Q: An arginine juts from a helix on this target, with a glutamate right beside it. What is the protein, and what is the binder?

A: The target is a helix-turn-helix transcriptional regulator from Streptomyces, possibly just one domain of it, and the binder is an antibody Fv. Every structure and outcome here comes from computational prediction, with nothing measured at the bench.

Q: These are the sequences, numbered sequentially along each chain instead of by an antibody scheme.

Target: MRNLRVRLPQQDDADPEREMSYDIAQQVFEERTALGLTQGELAERSGTKQPAISGIESAKKLPTLGLLLRIAAALDRRLVIRFEKIKDSE

Starting design: VH: EVQLQESGPSLVKPSQTLSLTCSVTGVFIEYMPLNWIRKFPGNKFEYMGYIVFGDKAKYNPSLKSRISFTRDTSKNQFYLKLNSVTTEDTATYYCAISLFSIWGAGTTVTVSS VL: DVVMTQSPVSLPVSLGDQASISCRSSQSAVNSEGLTVLHWFLQKPGQSPKLLIYKASDRYSGVPDRFSGSGSGTDFTFKISRVEAEDLGVYFCFQRVGFPATFGGGTKLEIK

Here is the predicted structure of the unmutated complex.
Amino acid sequence: MRNLRVRLPQQDDADPEREMSYDIAQQVFEERTALGLTQGELAERSGTKQPAISGIESAKKLPTLGLLLRIAAALDRRLVIRFEKIKDSE
Amino acid sequence: EVQLQESGPSLVKPSQTLSLTCSVTGVFIEYMPLNWIRKFPGNKFEYMGYIVFGDKAKYNPSLKSRISFTRDTSKNQFYLKLNSVTTEDTATYYCAISLFSIWGAGTTVTVSS
Amino acid sequence: DVVMTQSPVSLPVSLGDQASISCRSSQSAVNSEGLTVLHWFLQKPGQSPKLLIYKASDRYSGVPDRFSGSGSGTDFTFKISRVEAEDLGVYFCFQRVGFPATFGGGTKLEIK
């Protein structure tokens, strides 16, 4: 079972919320389509409405953790969040 | 490890209400799609529907007037009620979570006078 | 409802044979986003169904490569290249293109 992940942005250029939104959007799209779910089907199984899924997949803004947990469960995935040390030089 | 166990009567009389419980261990059901499926004699499956977060349910139209799902997240259980049963409701009933990744072992229910 | 028609109903084989099972859906198994939602399950005696093939041709994790699926639209085929004793049971095709999801009538794979 593949876990969904969230990453912090690199230190020098990116809006961290926007980067997280893109990563989440890509993973939700990939997992949903791999399982043959439409956005409407994922929304129903997640206890939400299709515009919420569409908004997530278009990276318009971050979902709440509660919604993301429901989406992960509907995708048969476990949500994993990690805090990683910020590196001083790269 | 995640496990599902169906429980309820093995024999129900026609016109009565069939009530089944699915007990879940190893995962909290609050966020999960929760499904009921039955298998008739002769290897015929019927998807009965699901209940999800917020107690929202979707039922197979063939059963919609007779069926209801509920859940109790504090007991980590979800339930099937099927009203006005007939001998045609004789089947093995399964619960499953998410996209059928984990199924219960099934419980056989006979509807007979 | 989408009707799923499997053939044969019973498939007697010898170990090591190739097995082939056909499934036809009464409507296209392609959903509104162009995704094919045709799956294959195996149910062994006394067990719950297990997913083998999803999206017509993709093997589920841990499924041996002797299992394969093909087809598109309304006509689908499941194959076992070399039947082993652990493969015996009833195979079901399944669609989730609409609600409710529906299963085929099953094909019993058994030893001659």

How do they meet?

A: The heavy chain covers the target's Glu44 and that arginine, Arg45, along with the stretch from Leu69 to Asp76. The light chain lies across the target's helix end and loop from Arg32 to Glu41.

Q: Is binding better after heavy-chain Ser101→Thr, or not?

A: Not better; it is predicted to be about the same. Serine hydrogen-bonds to the target's Asp76, while threonine only grazes it, so that bond seems to count for little. The starting design stays.

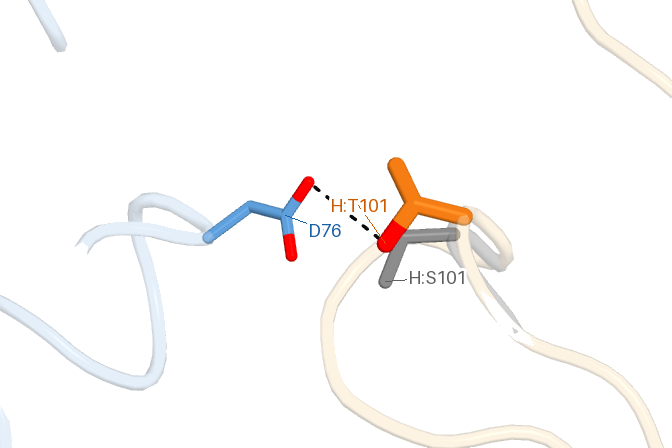
Heavy-chain Ser101→Thr beside Asp76, with the old side chain gray, the new one orange and target residues blue. In every panel, a dashed line is a polar contact in that particular model; the text follows the consensus of the predictions, so the two can differ.

Q: How does light-chain Leu35→Phe + Ala101→Tyr alter recognition of the target?

A: Predicted recognition improves, and both mutations carry forward. Phe35 keeps leucine's packing on the target's Thr33 and Gly36 and also reaches Leu37. Position 101 makes no steady contact before or after. Light-chain Lys55 gains hydrogen bonds to the target's backbone at Thr33 and Ala34, though heavy-chain Ser98 loses its bonds to the target's Arg45 and Ala73. A broad ring may suit the helix end, but neither mutation can take the credit alone.

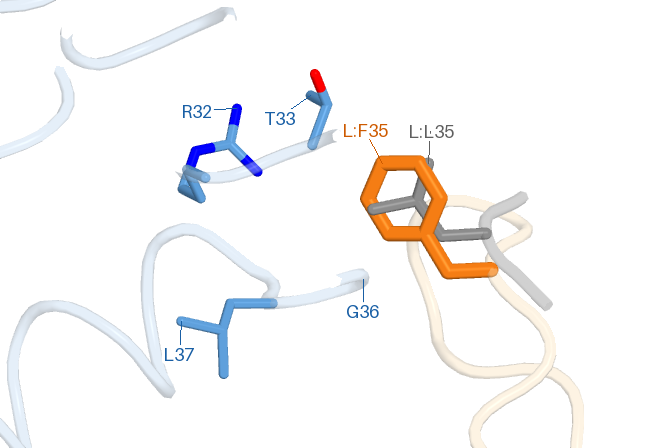
Light-chain Leu35→Phe with the target's Thr33, Gly36 and Leu37.

Q: Suppose we introduce heavy-chain Phe53→Ser + light-chain Glu33→Gly. What happens to binding?

A: Predicted binding decreases. Serine still touches the target's Arg70, but with far less surface than a ring. Glycine gives up glutamate's salt bridge to the target's Arg32, its hydrogen bond to the Gln39 backbone and most of its contact with Thr38. Either change could be responsible.

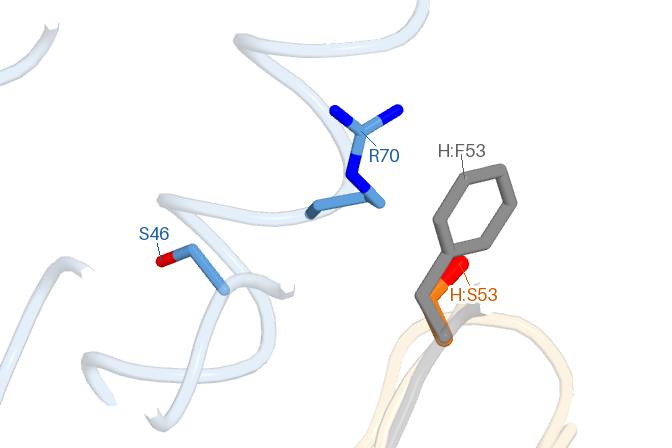
Heavy-chain Phe53→Ser near the target's Ser46 and Arg70.

Q: Should heavy-chain Pro33→Val count as a downgrade from the best design so far?

A: Yes, a predicted downgrade. Proline rests against the target's Arg45 and Ala74. Valine keeps only Arg45, and heavy-chain Leu99 loses its own contact with that arginine. Proline's compact, rigid ring probably fits this spot better.

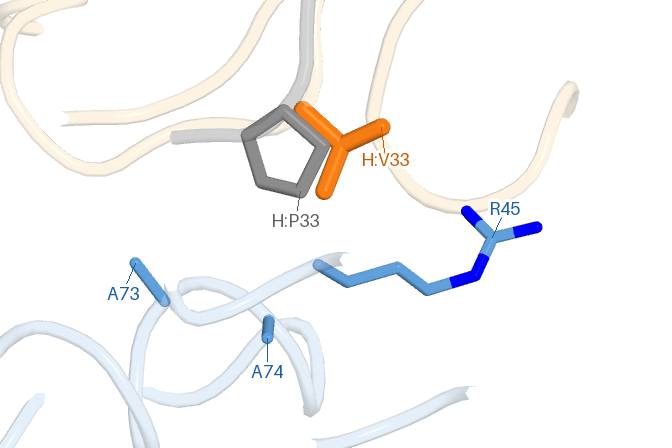
Heavy-chain Pro33→Val with the target's Arg45, Ala73 and Ala74.

Q: How does light-chain Arg96→Pro change affinity?

A: The prediction leaves it about unchanged, so arginine stays. Proline forfeits a salt bridge to the target's Glu41 and a hydrogen bond to the Leu35 backbone, and only brushes Glu41 and Arg45. Those polar links apparently bring little net benefit.

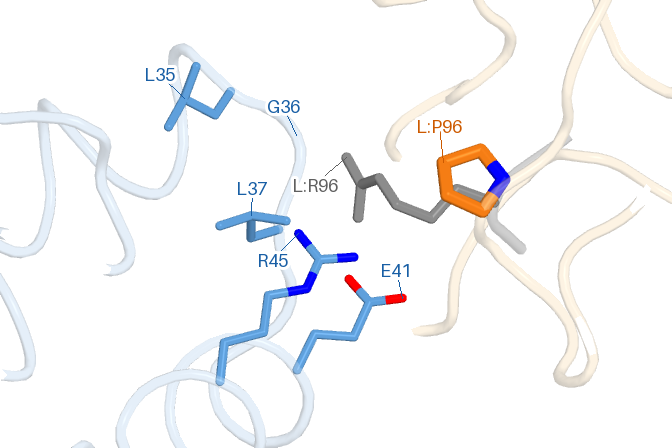
Light-chain Arg96→Pro facing the target's Leu35, Glu41 and Arg45.

Q: Is the heavy-chain Tyr50→Phe candidate predicted to bind more strongly?

A: Yes, it appears to, and it becomes the best design so far. Tyrosine's hydrogen bond to the target's Glu44 gives way to packing by the bare ring. Heavy-chain Lys58 now also packs on that glutamate, besides pairing with its charge. A hydroxyl must shed water to bind, and this one may not repay the cost.

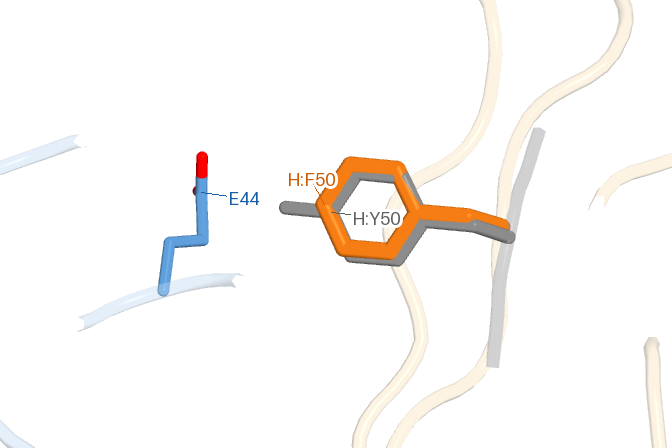
Heavy-chain Tyr50→Phe against the target's Glu44.

Q: Does heavy-chain Met32→Lys + light-chain Lys55→Arg make binding better?

A: No, the prediction is about level. Methionine hardly reaches the target's Ala73, while lysine forms a salt bridge with Asp76. Arg55 retains the hydrogen bonds to the target's backbone at Thr33 and Ala34 but stops packing on Gly36. Neither mutation is kept.

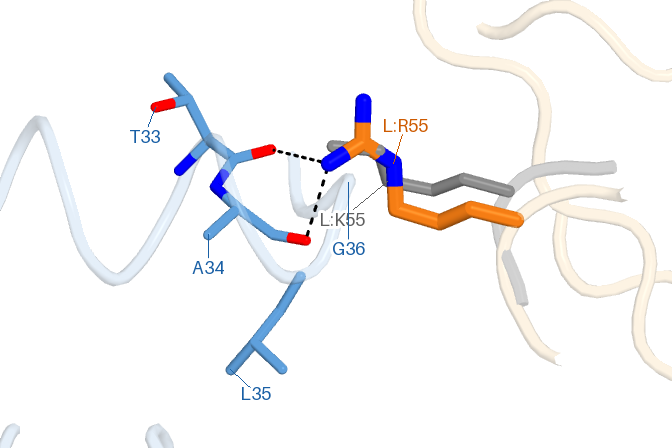
Light-chain Lys55→Arg along the target's Thr33 to Gly36.

Q: What does light-chain Lys55→Arg alone do to recognition?

A: Predicted recognition is essentially unchanged. The same backbone bonds survive, suggesting that either positive side chain suits the exposed carbonyls at a helix end. The Gly36 contact goes again, as does a hydrogen bond that light-chain Tyr101 makes to the target's Arg45 in the best design so far. Lysine stays.

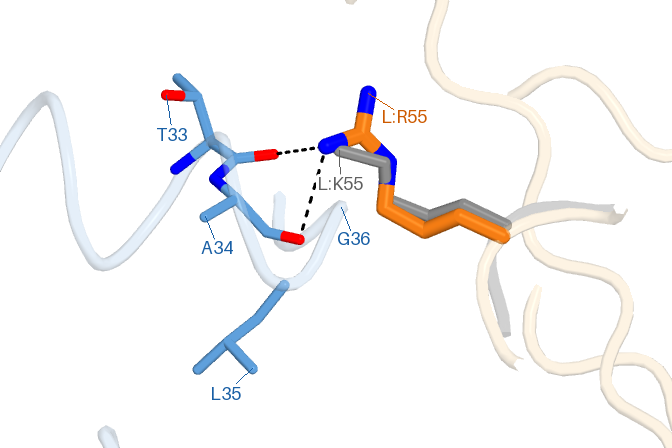
Light-chain Lys55→Arg with the target's Thr33, Ala34, Leu35 and Gly36.

Q: If we introduce heavy-chain Ala57→Thr, what happens?

A: Predicted binding stays put. Neither residue makes steady contact with the target, which probably explains the indifference, and alanine remains.

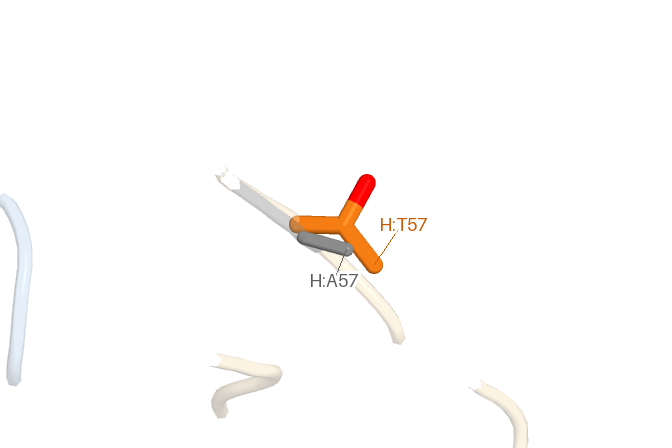
Heavy-chain Ala57→Thr, with no target residue near enough to draw.

Q: Would heavy-chain Phe53→Asn be a downgrade?

A: Yes, the prediction is worse. Asparagine still touches the target's Arg70, as serine does, but an aromatic face can lie along an arginine and interact with its charge. Both candidates with a small polar residue here fall behind, which suggests the ring matters.

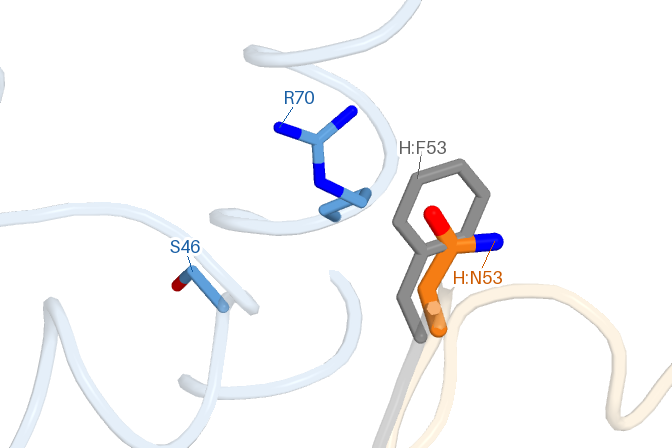
Heavy-chain Phe53→Asn near the target's Ser46 and Arg70.

Q: How does heavy-chain Met32→Lys on its own change affinity?

A: Predicted affinity barely moves, so methionine stays. The salt bridge to the target's Asp76 again replaces a faint touch on Ala73. Water competes well for charges on a loop, which may be why the new pair adds so little.

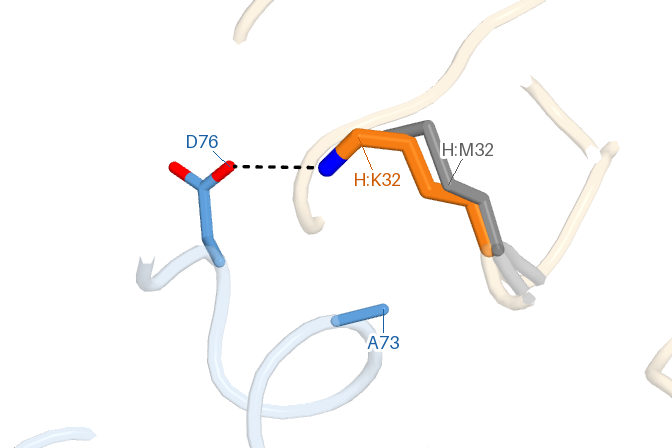
Heavy-chain Met32→Lys with the target's Ala73 and Asp76.

Q: Is heavy-chain Met32→Tyr + light-chain Arg96→Trp expected to bind more strongly?

A: No, it appears comparable and is set aside. Tyr32 packs on the target's Ala73. Trp96 packs on the target's Leu37, dropping arginine's links to Glu41 and Leu35 but also removing a positive charge close to Arg45. Heavy-chain Asn35 and Ser98 gain hydrogen bonds to the target, while light-chain Phe35 loses its Leu37 contact and Tyr101 its Arg45 bond. The gains and losses may cancel.

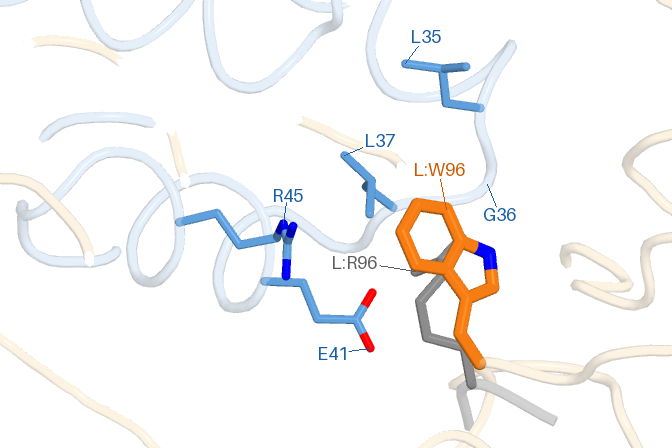
Light-chain Arg96→Trp among the target's Leu35, Leu37, Glu41 and Arg45.

Q: Is binding better after heavy-chain Lys58→Asn, or not?

A: Not. It is predicted to be worse. Lysine both packs on the target's Glu44 and forms a salt bridge with it, whereas the shorter, neutral asparagine offers only a hydrogen bond. Reach and positive charge both seem useful here.

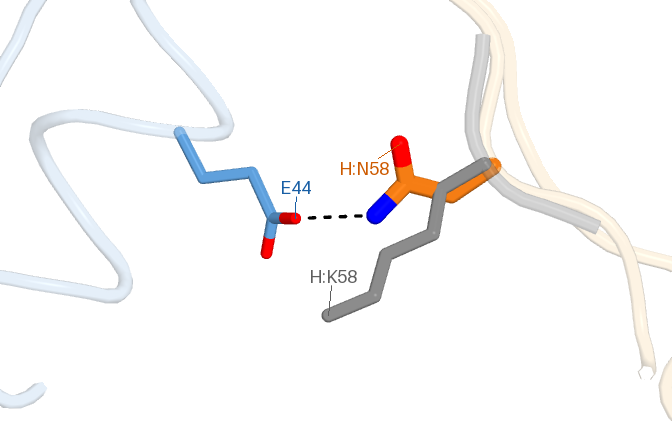
Heavy-chain Lys58→Asn opposite the target's Glu44.

Q: How does light-chain Arg96→Thr alter recognition?

A: Predicted recognition improves, making this the best design so far. Threonine only skims the target's Glu41, so the salt bridge and the Leu35 backbone bond go, along with the like charge near Arg45. Light-chain Val37 gains packing on the target's Gly36, and heavy-chain Leu99 on Asp76. Relief of repulsion may help, but proline and tryptophan also remove the charge and their candidates only draw level. The contacts don't fully explain threonine's advantage.

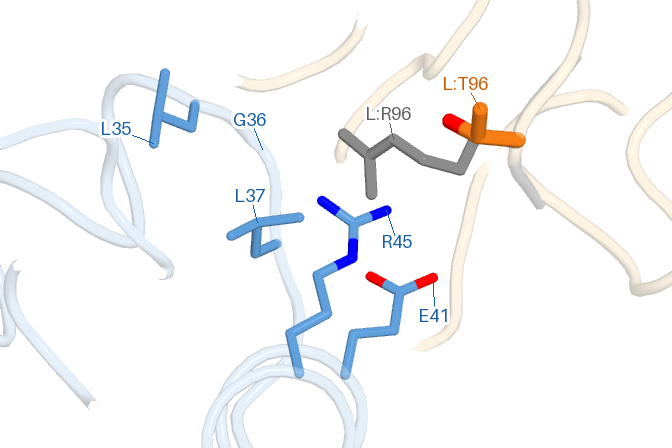
Light-chain Arg96→Thr facing the target's Leu35, Glu41 and Arg45.

Q: Say we introduce heavy-chain Tyr31→Ile + Met32→Leu. What happens to binding?

A: Predicted binding decreases sharply. Ile31 keeps tyrosine's contacts with the target's Leu69 and Arg70 and adds Ala73, while Leu32, like methionine, scarcely meets Ala73. The contacts don't account for the drop. Since position 32 tolerates other changes, losing the ring beside Arg70 is a plausible cause, but no candidate isolates it.

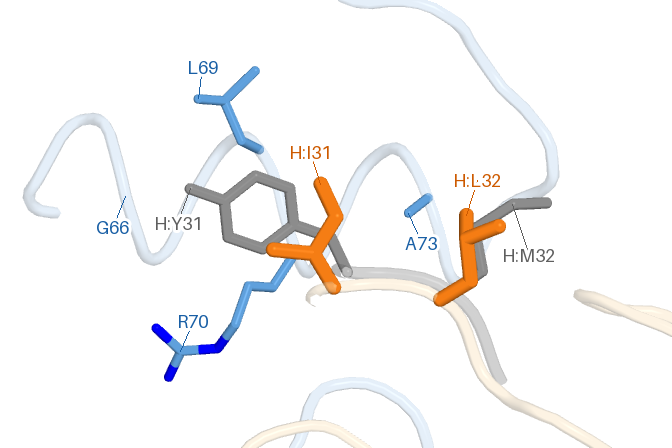
Heavy-chain Tyr31→Ile + Met32→Leu with the target's Leu69, Arg70 and Ala73.

Q: Should we consider heavy-chain Ser101→Glu a downgrade?

A: Yes, a large predicted downgrade. By now serine only brushes the target's Asp76, and glutamate puts a second negative charge next to it. Neutral threonine is tolerated here, so repulsion is the likely reason.

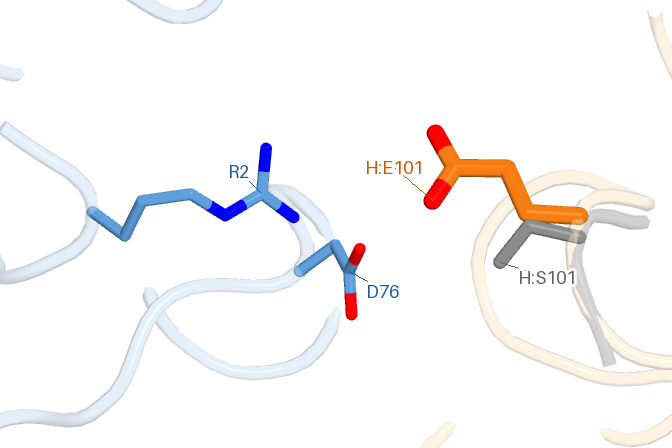
Heavy-chain Ser101→Glu with the target's Asp76 and Arg2.

Q: What does heavy-chain Lys56→Pro do to affinity?

A: It lowers predicted affinity. Lysine packs on the target's Gly47 and hydrogen-bonds to its backbone, while proline makes no steady contact. Proline cannot donate a hydrogen bond, and it may also distort the binder's loop.

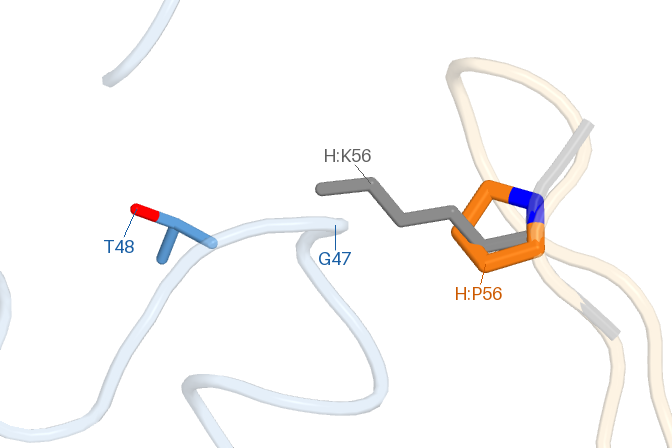
Heavy-chain Lys56→Pro near the target's Gly47 and Thr48.

Q: Is light-chain Phe35→Ile + Asp58→Glu predicted to bind more strongly?

A: No, far more weakly. Ile35 still packs on the target's Thr33 and Gly36, and Glu58 loses aspartate's faint touch on Ala34. Nearby, light-chain Glu33 loses its bond to the target's Gln39, and light-chain Lys55 its bond to Thr33 and its packing on Gly36. The ring may help seat those neighbours, though the two mutations cannot be separated.

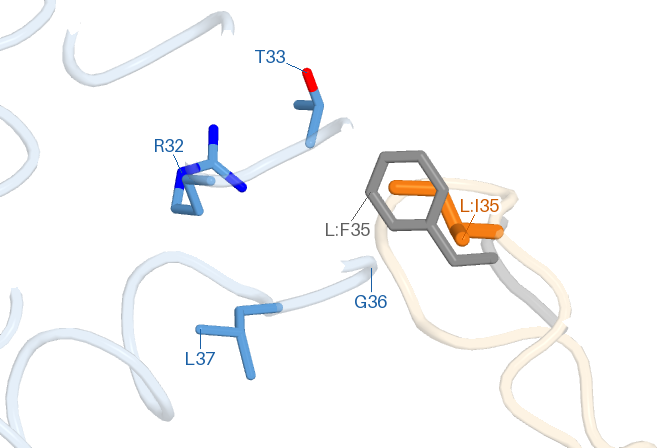
Light-chain Phe35→Ile with the target's Arg32, Thr33, Gly36 and Leu37.

Q: Which design comes out best overall?

A: The one with heavy-chain Tyr50→Phe and light-chain Leu35→Phe + Arg96→Thr + Ala101→Tyr. It is predicted to bind far better than the start, with a confidently modelled interface.

Final design: VH: EVQLQESGPSLVKPSQTLSLTCSVTGVFIEYMPLNWIRKFPGNKFEYMGFIVFGDKAKYNPSLKSRISFTRDTSKNQFYLKLNSVTTEDTATYYCAISLFSIWGAGTTVTVSS VL: DVVMTQSPVSLPVSLGDQASISCRSSQSAVNSEGFTVLHWFLQKPGQSPKLLIYKASDRYSGVPDRFSGSGSGTDFTFKISRVEAEDLGVYFCFQTVGFPYTFGGGTKLEIK

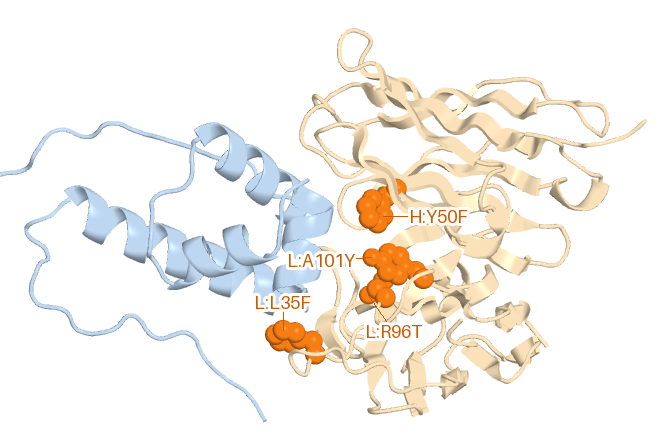
The final complex, with the target pale blue, the binder pale orange and the changed side chains as orange spheres.

Q: So what does this target want from a binder?

A: On the heavy chain, the predictions favor an aromatic ring at 53, and probably 31, against the target's Arg70, and proline at 33 against Arg45 and Ala74. They favor Phe50 with Lys58 around the target's Glu44, and Lys56 reaching its Gly47 backbone.

On the light chain, they favor lysine or arginine at 55 for the target's helix end, and threonine at 96. Phe35 over the target's Thr33 and Gly36, Glu33 paired with its Arg32, and Tyr101 bonded to its Arg45 also belong to the favored design, though the evidence for each comes from paired mutations.

They disfavor a negative charge at heavy-chain 101 beside the target's Asp76, small polar replacements for the ring on Arg70, and shortening the heavy-chain lysines. An extra salt bridge does not guarantee a predicted gain, so judge each polar contact together with the charges and packing around it.